The surface this nanobody covers is a patchwork of strands, loops and a bit of helix on a bacterial CENP-V/GFA domain-containing protein. Hydrophobic side chains lie along the strands, with charged ones in the loops and helix nearby.

The target, which may be one domain of the full protein: MALLTHRGSCHCGAVRFEVDADLEAGTLRCNCSICRKTRAWLALVPADRFRLLAGEEMLADYRFGPGRIRHRFCRSCGVRPFGMSTDGRSVAVQITCLDDLSPEQLAALPIVYVDGANDRFDRPPALTSWL

The starting nanobody: QVQLQESGGGLVQAGGSLKLSCTASGLTFSNYNMGWFRQIARKKREFVASIRTFAGRTNYLDSVKGRFIISRDDAKNTLYLQMNSLKPEDTAVYYCAARLWYRFGTGEEDYDYWGQGTQVTVSS

This is the structural model for those sequences.
């Protein structure tokens, strides 16, 4: 079974969500300026597969550059459990904010490295060992 | 520049087998889900089979399920279609296509690159 419902949260628990995701279809690590700082490990899903369950009032937005992504973080604990495209079509969920995955399950997920620092999402950067 | 080059087409008797290959260049093969489509004369291209870059999950057109086997060899940047128990209705131009792994849609319009096609003709 490929598409499964996962539950996730920020660290303090104020932000809670569900997402329907096929994590075996690939996960993303990126070297772009925000992703290197957040240590992003993302599942990309269509927006209709994502449901915020609690904590909208605790979420703040960060945008930069062309503003294509709303980076949503918890104002209490600082964790960024997900980002949303500004066109409303997709959500990028932080994998390590999913509460239902064991370390063994996390270690088994396929990771695609992308060179977002150079706007190349179709290929890996030269160096991936630090991502 | 990205190229997808199909090979292995030809004329085969009904009930026979044929193996198609598609060699990719100019892309990072492991970042693409791959598919085979076919175009029967005067019709729109139709989906035949796909294989994901991770875990190897496959999908097939119902009429070819059990007869066709899609596979990929990432070390050789090559996609394959083993076609068994061929029928005259399998006669078509077969196209290799590549879709970035993160695209949500699976329709023809979601494939980023296409080969030029190879003719398969199944005689009765």
């Amino acid at each position: 079974m490929a598409l499964l419902t996962h539950r996730g949260s920020c660290h303090c628990g104020a932000v809670r969500f569900e997402v329907d995701a096929d994590l075996e279809a690939g996960t993303l690590r990126c070297n772009c300026s925000i992703c290197r700082k957040t240590r992003a490990w993302l599942a990309l899903v269509p927006a209709d597969r994502f449901r915020l369950l609690a904590g909208e009032e605790m979420l703040a937005d960060y945008r930069f550059g062309p503003g294509r992504i709303r980076h949503r973080f918890c104002r209490s604990c600082g964790v960024r459990p997900f980002g949303m495209s500004t066109d409303g079509r997709s959500v990028a969920v932080q994998i390590t904010c999913l509460d239902d995955l064991s370390p063994e399950q996390l270690a088994a997920l396929p990771i695609v490295y992308v060179d977002g620092a150079n706007d190349r999402f179709d290929r890996p950067p030269a160096l991936t060992s630090w991502l | 520049q990205v190229q997808l080059q199909e090979s292995g087409g030809g004329l085969v008797q009904a009930g026979g087998s044929l193996k198609l290959s598609c060699t990719a260049s100019g892309l990072t093969f492991s970042n693409y889900n791959m598919g085979w489509f076919r175009q029967i004369a005067r019709k729109k291209r139709e989906f035949v089979a796909s294989i994901r870059t991770f875990a190897g999950r496959t999908n097939y057109l119902d009429s070819v399920k059990g007869r066709f086997i899609i596979s990929r060899d990432d070390a050789k940047n090559t996609l394959y279609l083993q076609m068994n128990s061929l029928k005259p209705e399998d006669t078509a131009v077969y196209y290799c296509a590549a879709r970035l792994w993160y695209r949500f849609g699976t329709g023809e319009e979601d494939y980023d690159y296409w080969g030029q096609g190879t003719q398969v003709t199944v005689s009765s």

Numbering runs sequentially along each chain and follows no antibody scheme. Each round makes one swap in the nanobody and compares it with the current lead, the best design up to that point. All structures and outcomes here are computed, and none has been confirmed by experiment.

## Round 1: N31E

Q: Asn31, in the binder's CDR1 loop, hydrogen-bonds to the backbone of the target's Asp122. What happens with glutamate in its place?

A: The swap is predicted to be strongly deleterious, and the complex can no longer be modelled reliably. Glutamate cannot donate a hydrogen bond as asparagine can, and its negative charge probably sits badly beside Asp122.

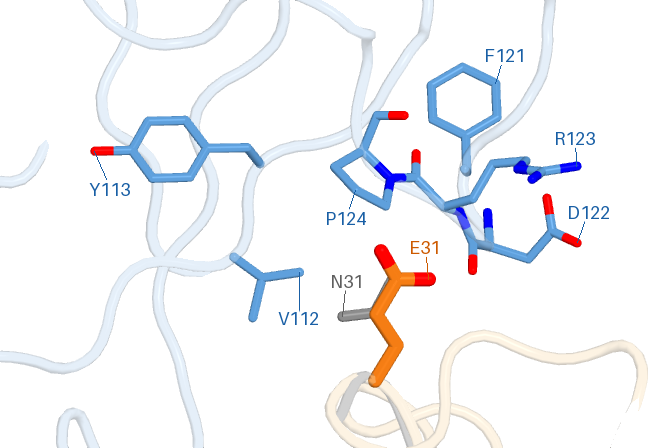
N31E laid onto the earlier design's pose, with the old side chain in gray, the new one in orange, and target residues including Val112, Asp122 and Arg123 in blue. The close-ups each come from a single predicted structure, whose polar contacts are dashed; the description keeps to bonds found in a majority of the models.

## Round 2: F104Y

Q: The binder's Phe104, in CDR3, rests against Leu44, Val45, Pro46 and Ser90 of the target. How does tyrosine do here?

A: It is predicted to be highly deleterious, leaving the binder's placement uncertain. The only addition is a hydroxyl, so this mostly nonpolar patch may lack either room or a hydrogen-bonding partner for it.

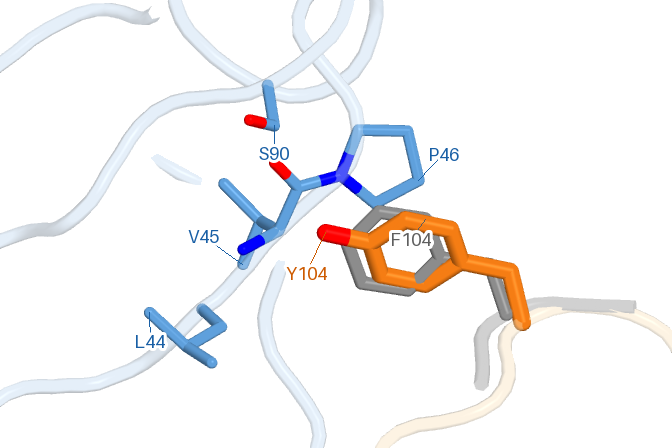
F104Y with the target's Leu44, Val45, Pro46 and Ser90.

## Round 3: Y102D

Q: Also in CDR3, Tyr102 leans on the target's Leu44. What does aspartate do in that spot?

A: The predicted effect is strongly deleterious, and no dependable binding arrangement emerges. A short, charged side chain is likely a poor partner for leucine, since it covers little surface and is costly to pull out of water.

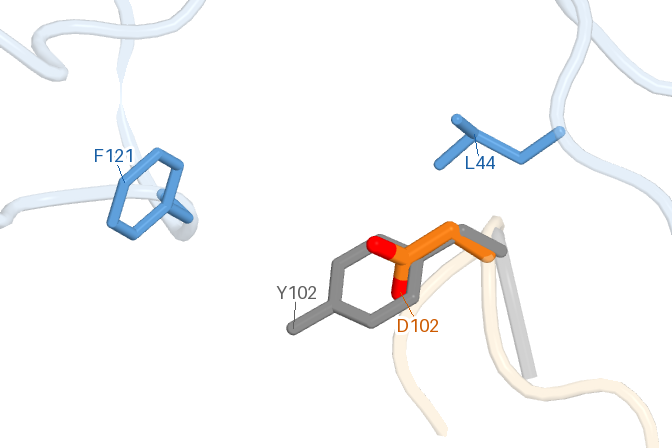
Y102D with the target's Leu44 and Phe121.

## Round 4: N31D

Q: Aspartate has nearly the same shape as the binder's Asn31, which bonds to the target's Asp122 backbone. How do the two compare?

A: N31D is predicted to be very deleterious, with no trustworthy model of the complex. Because size hardly changes, the likelier culprits are the missing hydrogen-bond donor and the negative charge, both shared with glutamate.

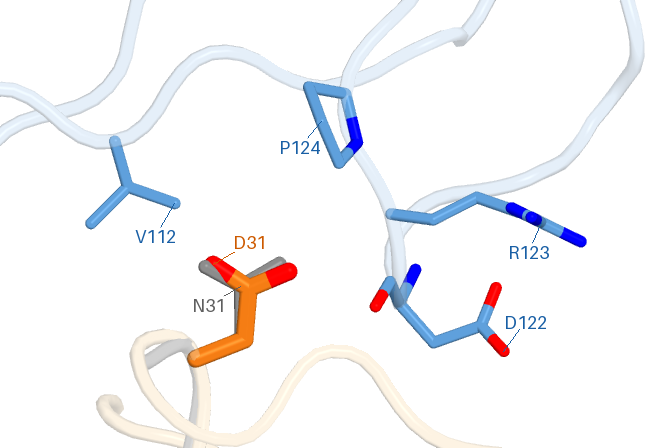
N31D laid onto the earlier design's pose, near the target's Val112, Asp122, Arg123 and Pro124.

## Round 5: L100I

Q: Leu100 in CDR3 lies against the target's Asp122. What comes of swapping it for its isomer, isoleucine?

A: This is predicted to be neutral, so the current lead keeps leucine. Ile100 touches the same aspartate, which suggests that the contact is not fussy about where the side chain branches.

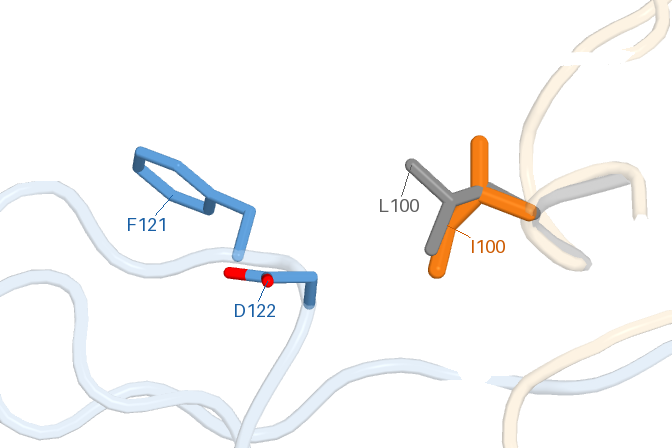
L100I with the target's Phe121 and Asp122.

## Round 6: A55N

Q: Ala55, in the binder's CDR2, only grazes the target's Glu24. How does the larger, polar asparagine fare?

A: It is predicted to be deleterious, and the binder's position becomes unclear. So faint a starting contact explains little, though extra bulk may crowd this part of the loop.

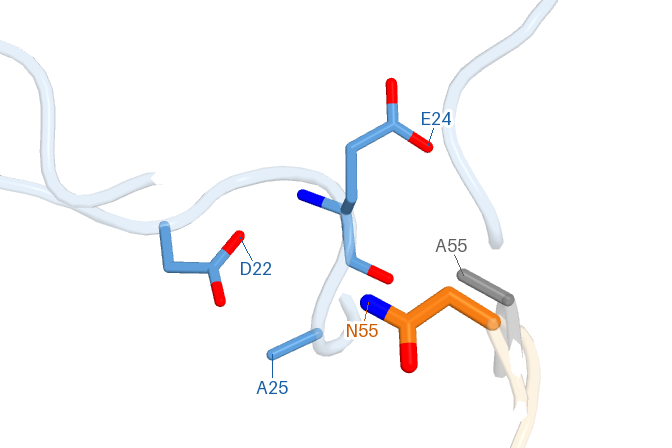
A55N with the target's Asp22, Glu24 and Ala25.

## Round 7: F104S

Q: What if serine replaces the binder's Phe104, whose ring covers the target's Leu44, Val45, Pro46 and Ser90?

A: The swap is predicted to be severely deleterious, and the model settles on no convincing complex. Serine is small and polar, so it presumably leaves most of that hydrophobic patch bare.

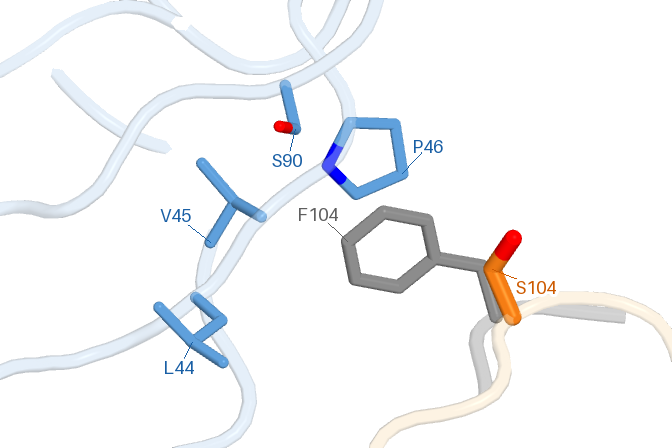
F104S beside the target's Leu44, Val45, Pro46 and Ser90.

## Round 8: R52G

Q: Arg52 in CDR2 makes only light contact with the target's Ala25. What follows when glycine removes its side chain?

A: R52G is predicted to be deleterious, with the docking left in doubt. That light contact hardly accounts for it. The arginine's charge may suit the target's nearby Asp22, or glycine may loosen the loop here.

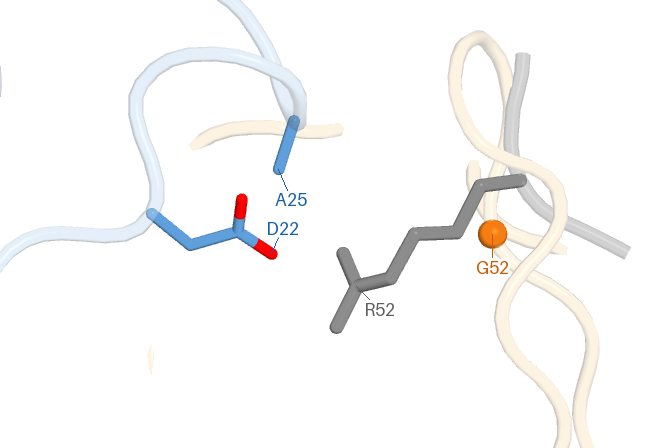
R52G with the target's Asp22 and Ala25.

## Round 9: R57L

Q: The binder's Arg57, also in CDR2, forms a salt bridge with the target's Asp22. What does leucine do there?

A: Leucine is predicted to be strongly deleterious, and yields no reliable structure of the pair. It has neither the charge nor the hydrogen-bond donors to engage a carboxylate, so the lost salt bridge is the likely cause.

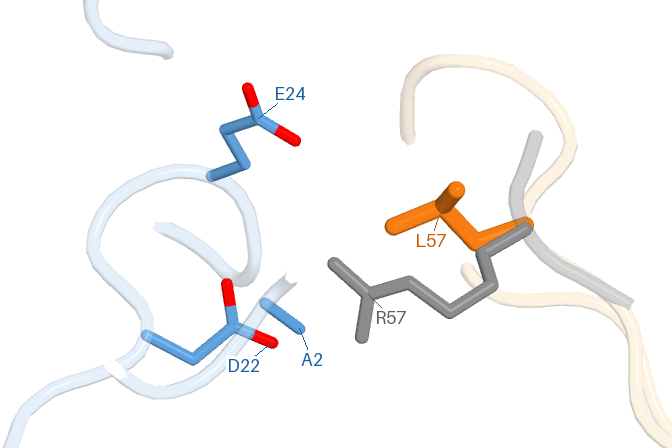
R57L laid onto the earlier design's pose, near the target's Ala2, Asp22 and Glu24.

## Round 10: F104V

Q: Valine is hydrophobic but compact. How does it compare with the binder's Phe104 against the target's Leu44, Val45, Pro46 and Ser90?

A: It is predicted to be highly deleterious, and the binding geometry is again unresolved. Being nonpolar is apparently not enough, probably because valine cannot reach across the patch as a ring does.

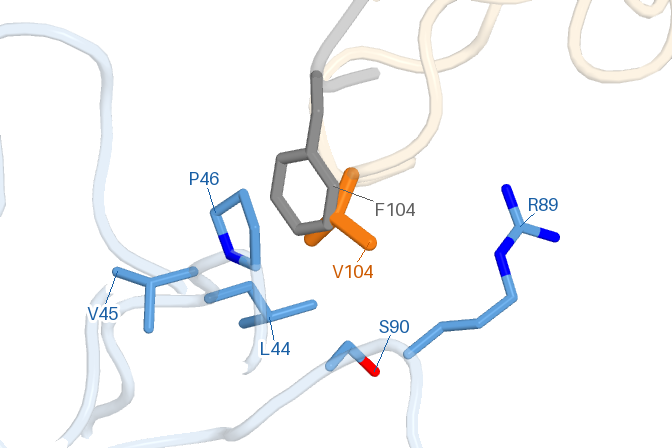
F104V with the target's Leu44, Val45, Pro46, Arg89 and Ser90.

## Round 11: N31Y

Q: What happens when tyrosine takes over from the binder's Asn31, the hydrogen-bond partner of the target's Asp122 backbone?

A: N31Y is predicted to be strongly beneficial, and this variant becomes the current lead. Tyr31 nestles among the target's Val112, Tyr113, Asp122, Arg123 and Pro124, and hydrogen-bonds to the Tyr113 backbone. The ring seems to fill space between strand and loop that asparagine leaves open, while still supplying a polar bond. That evidently outweighs a loss elsewhere, as the binder's Tyr102 gives up its contact with the target's Leu44.

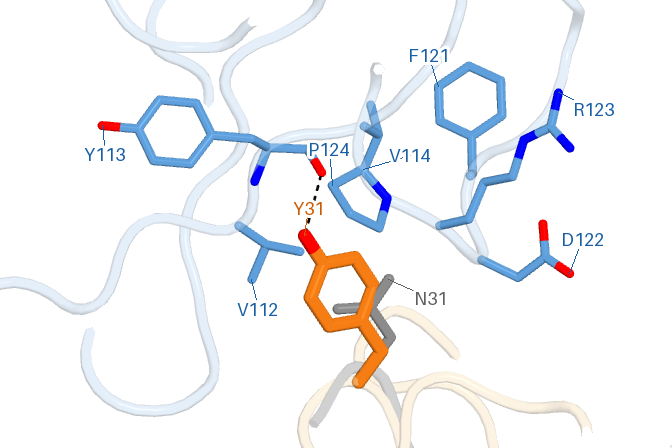
N31Y with the target's Val112, Tyr113, Asp122, Arg123 and Pro124.

## Round 12: F104L

Q: With Tyr31 in place, the binder's Phe104 still sits on the target's Leu44, Val45, Pro46 and Ser90. How does leucine perform at 104?

A: The swap is predicted to be deleterious. Leu104 holds on to Val45 and Pro46 but lets go of Leu44 and Ser90, suggesting that even a sizeable aliphatic side chain covers less of this patch than a flat ring.

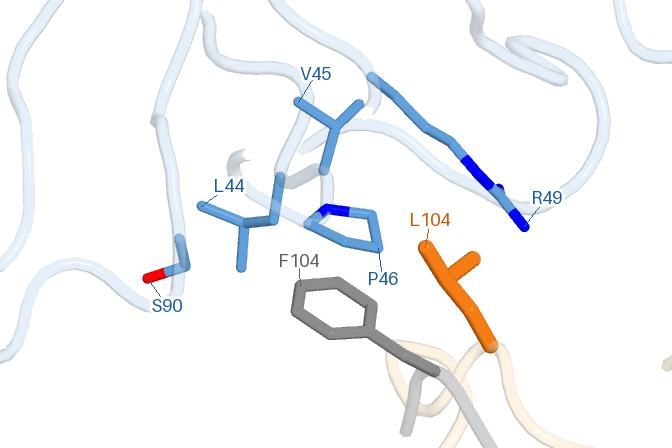
F104L with the target's Leu44, Val45, Pro46 and Ser90.

## Round 13: A55G

Q: The binder's Ala55 brushes the target's Glu24. What is the effect of trimming it to glycine?

A: A55G is predicted to be beneficial, and joins Tyr31 in the current lead. Gly55 has no lasting contact with the target, and the binder's neighbouring Phe54 loses its contact with the target's Ala25, so the contacts don't explain the gain. Given the asparagine result, the loop may prefer minimal bulk here, or a backbone shape that glycine adopts easily.

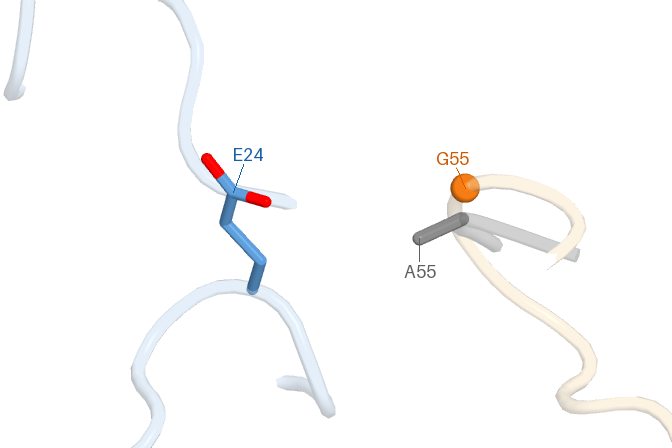
A55G with the target's Glu24.

## Round 14: T28I

Q: Thr28 in CDR1 skims the target's Asp122, Arg123 and Pro124. What changes with isoleucine?

A: The outcome is predicted to be neutral, and threonine stays. Ile28 makes fuller contact with Arg123 and Pro124, but this is perhaps an exposed rim where a little more packing earns nothing.

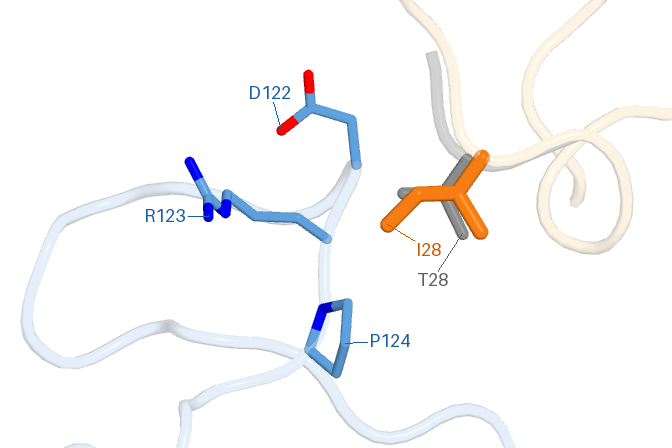
T28I with the target's Asp122, Arg123 and Pro124.

## Round 15: Y32P

Q: The binder's Tyr32, next to Tyr31, has only a glancing contact with the target's Asp122. How does proline do there?

A: Proline is predicted to be strongly deleterious. Pro32 makes no persistent target contact, while the binder's Leu27 now lies against Asp122 and its Thr28 forms a backbone-to-backbone hydrogen bond with that residue. These shifts suggest that proline, with its restricted backbone, reshapes CDR1 unfavorably.

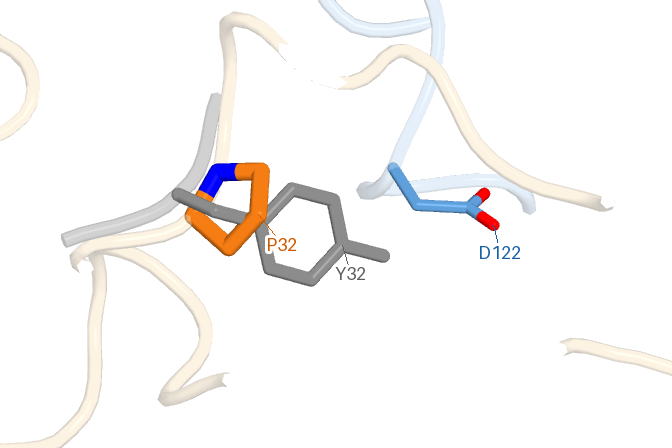
Y32P with the target's Asp122.

## Round 16: F104V

Q: The current lead now carries Tyr31 and Gly55. In this setting, how does valine compare with the binder's Phe104 on the target's Leu44, Val45, Pro46 and Ser90?

A: F104V is predicted to be deleterious, though less severely than in round 10. Val104 retains only Pro46. The improved lead may hold the complex together well enough to soften the loss, but valine still looks too short.

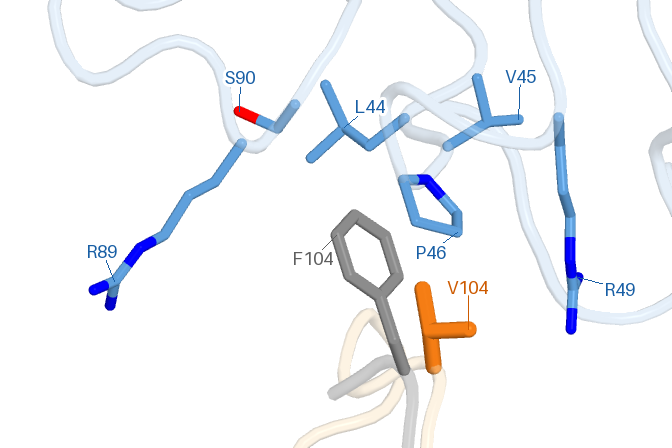
F104V with the target's Leu44, Val45, Pro46, Arg49, Arg89 and Ser90.

## Round 17: Y31R

Q: The binder's Tyr31 contacts the target's Val112, Tyr113, Asp122, Arg123 and Pro124, and bonds to the Tyr113 backbone. What does arginine make of this site?

A: The swap is predicted to be very deleterious, and the complex loses any well-defined arrangement. Arginine could in principle pair with Asp122, but the target's Arg123 is close too. With both acids also doing poorly, the site appears to favor an uncharged ring over either charge.

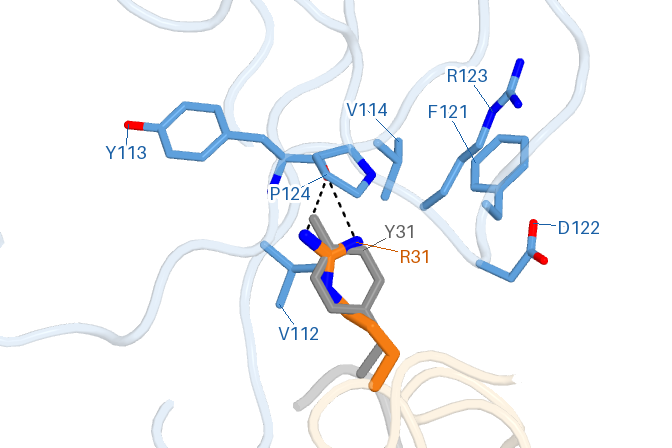
Y31R with the target's Val112, Tyr113, Asp122, Arg123 and Pro124.

## Round 18: Y102M

Q: In the current lead, the binder's Tyr102 rests on the target's Phe121. What happens with methionine?

A: Y102M is predicted to be neutral, so tyrosine is kept. Met102 reaches both Leu44 and Phe121 on the target, and the binder's Thr28 gains a hydrogen bond to the target's Asp122 backbone, with no net benefit. Set beside the aspartate result, this suggests that the position needs hydrophobic bulk but not necessarily a ring.

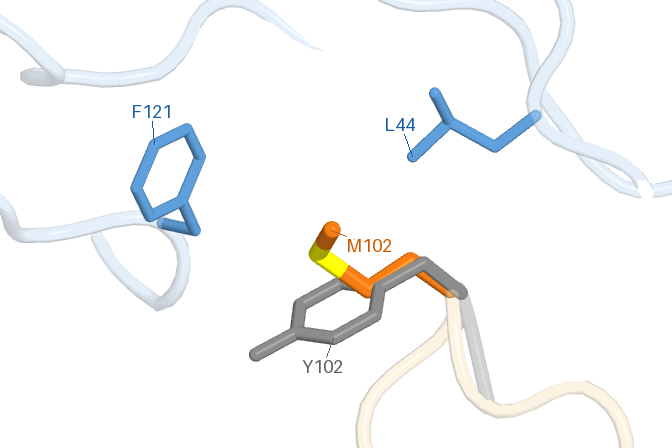
Y102M with the target's Leu44 and Phe121.

## What this target wants

The best design overall is the one from round 13, carrying N31Y and A55G. It is predicted to be far better than the start, and its interface is modelled with confidence.

Its sequence: QVQLQESGGGLVQAGGSLKLSCTASGLTFSYYNMGWFRQIARKKREFVASIRTFGGRTNYLDSVKGRFIISRDDAKNTLYLQMNSLKPEDTAVYYCAARLWYRFGTGEEDYDYWGQGTQVTVSS

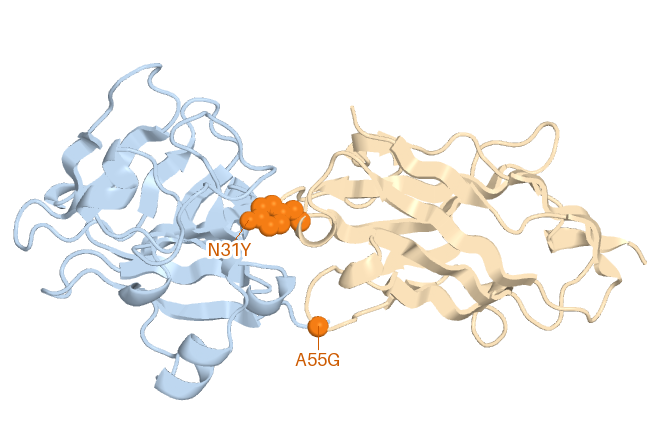
The whole final complex, with the target in pale blue, the binder in pale orange, and side chains that differ from the start as orange spheres.

The predictions favor aromatic side chains on the target's strands. Binder position 31 does best with tyrosine, which spans from Val112 and Tyr113 to the loop around Asp122 and bonds to the target's backbone. Position 104 favors phenylalanine over Leu44, Val45, Pro46 and Ser90, ahead of every alternative tried. The binder's Phe54 covers the target's Gly26, Pro110 and Val112, and its Trp101 covers Gly26, Thr27, Leu28 and Val112, though no swap tests either.

In CDR2, the predictions favor keeping Arg52 and Arg57, both of which form salt bridges with the target's Asp22 in the final model, along with glycine at 55. Other binder positions are more forgiving: 100 accepts leucine or isoleucine, 102 tyrosine or methionine, and 28 threonine or isoleucine.

The changes to avoid, by these predictions, are a charge at 31, proline at 32, asparagine at 55, aspartate at 102, loss of either CDR2 arginine, and a smaller or hydroxyl-bearing side chain at 104.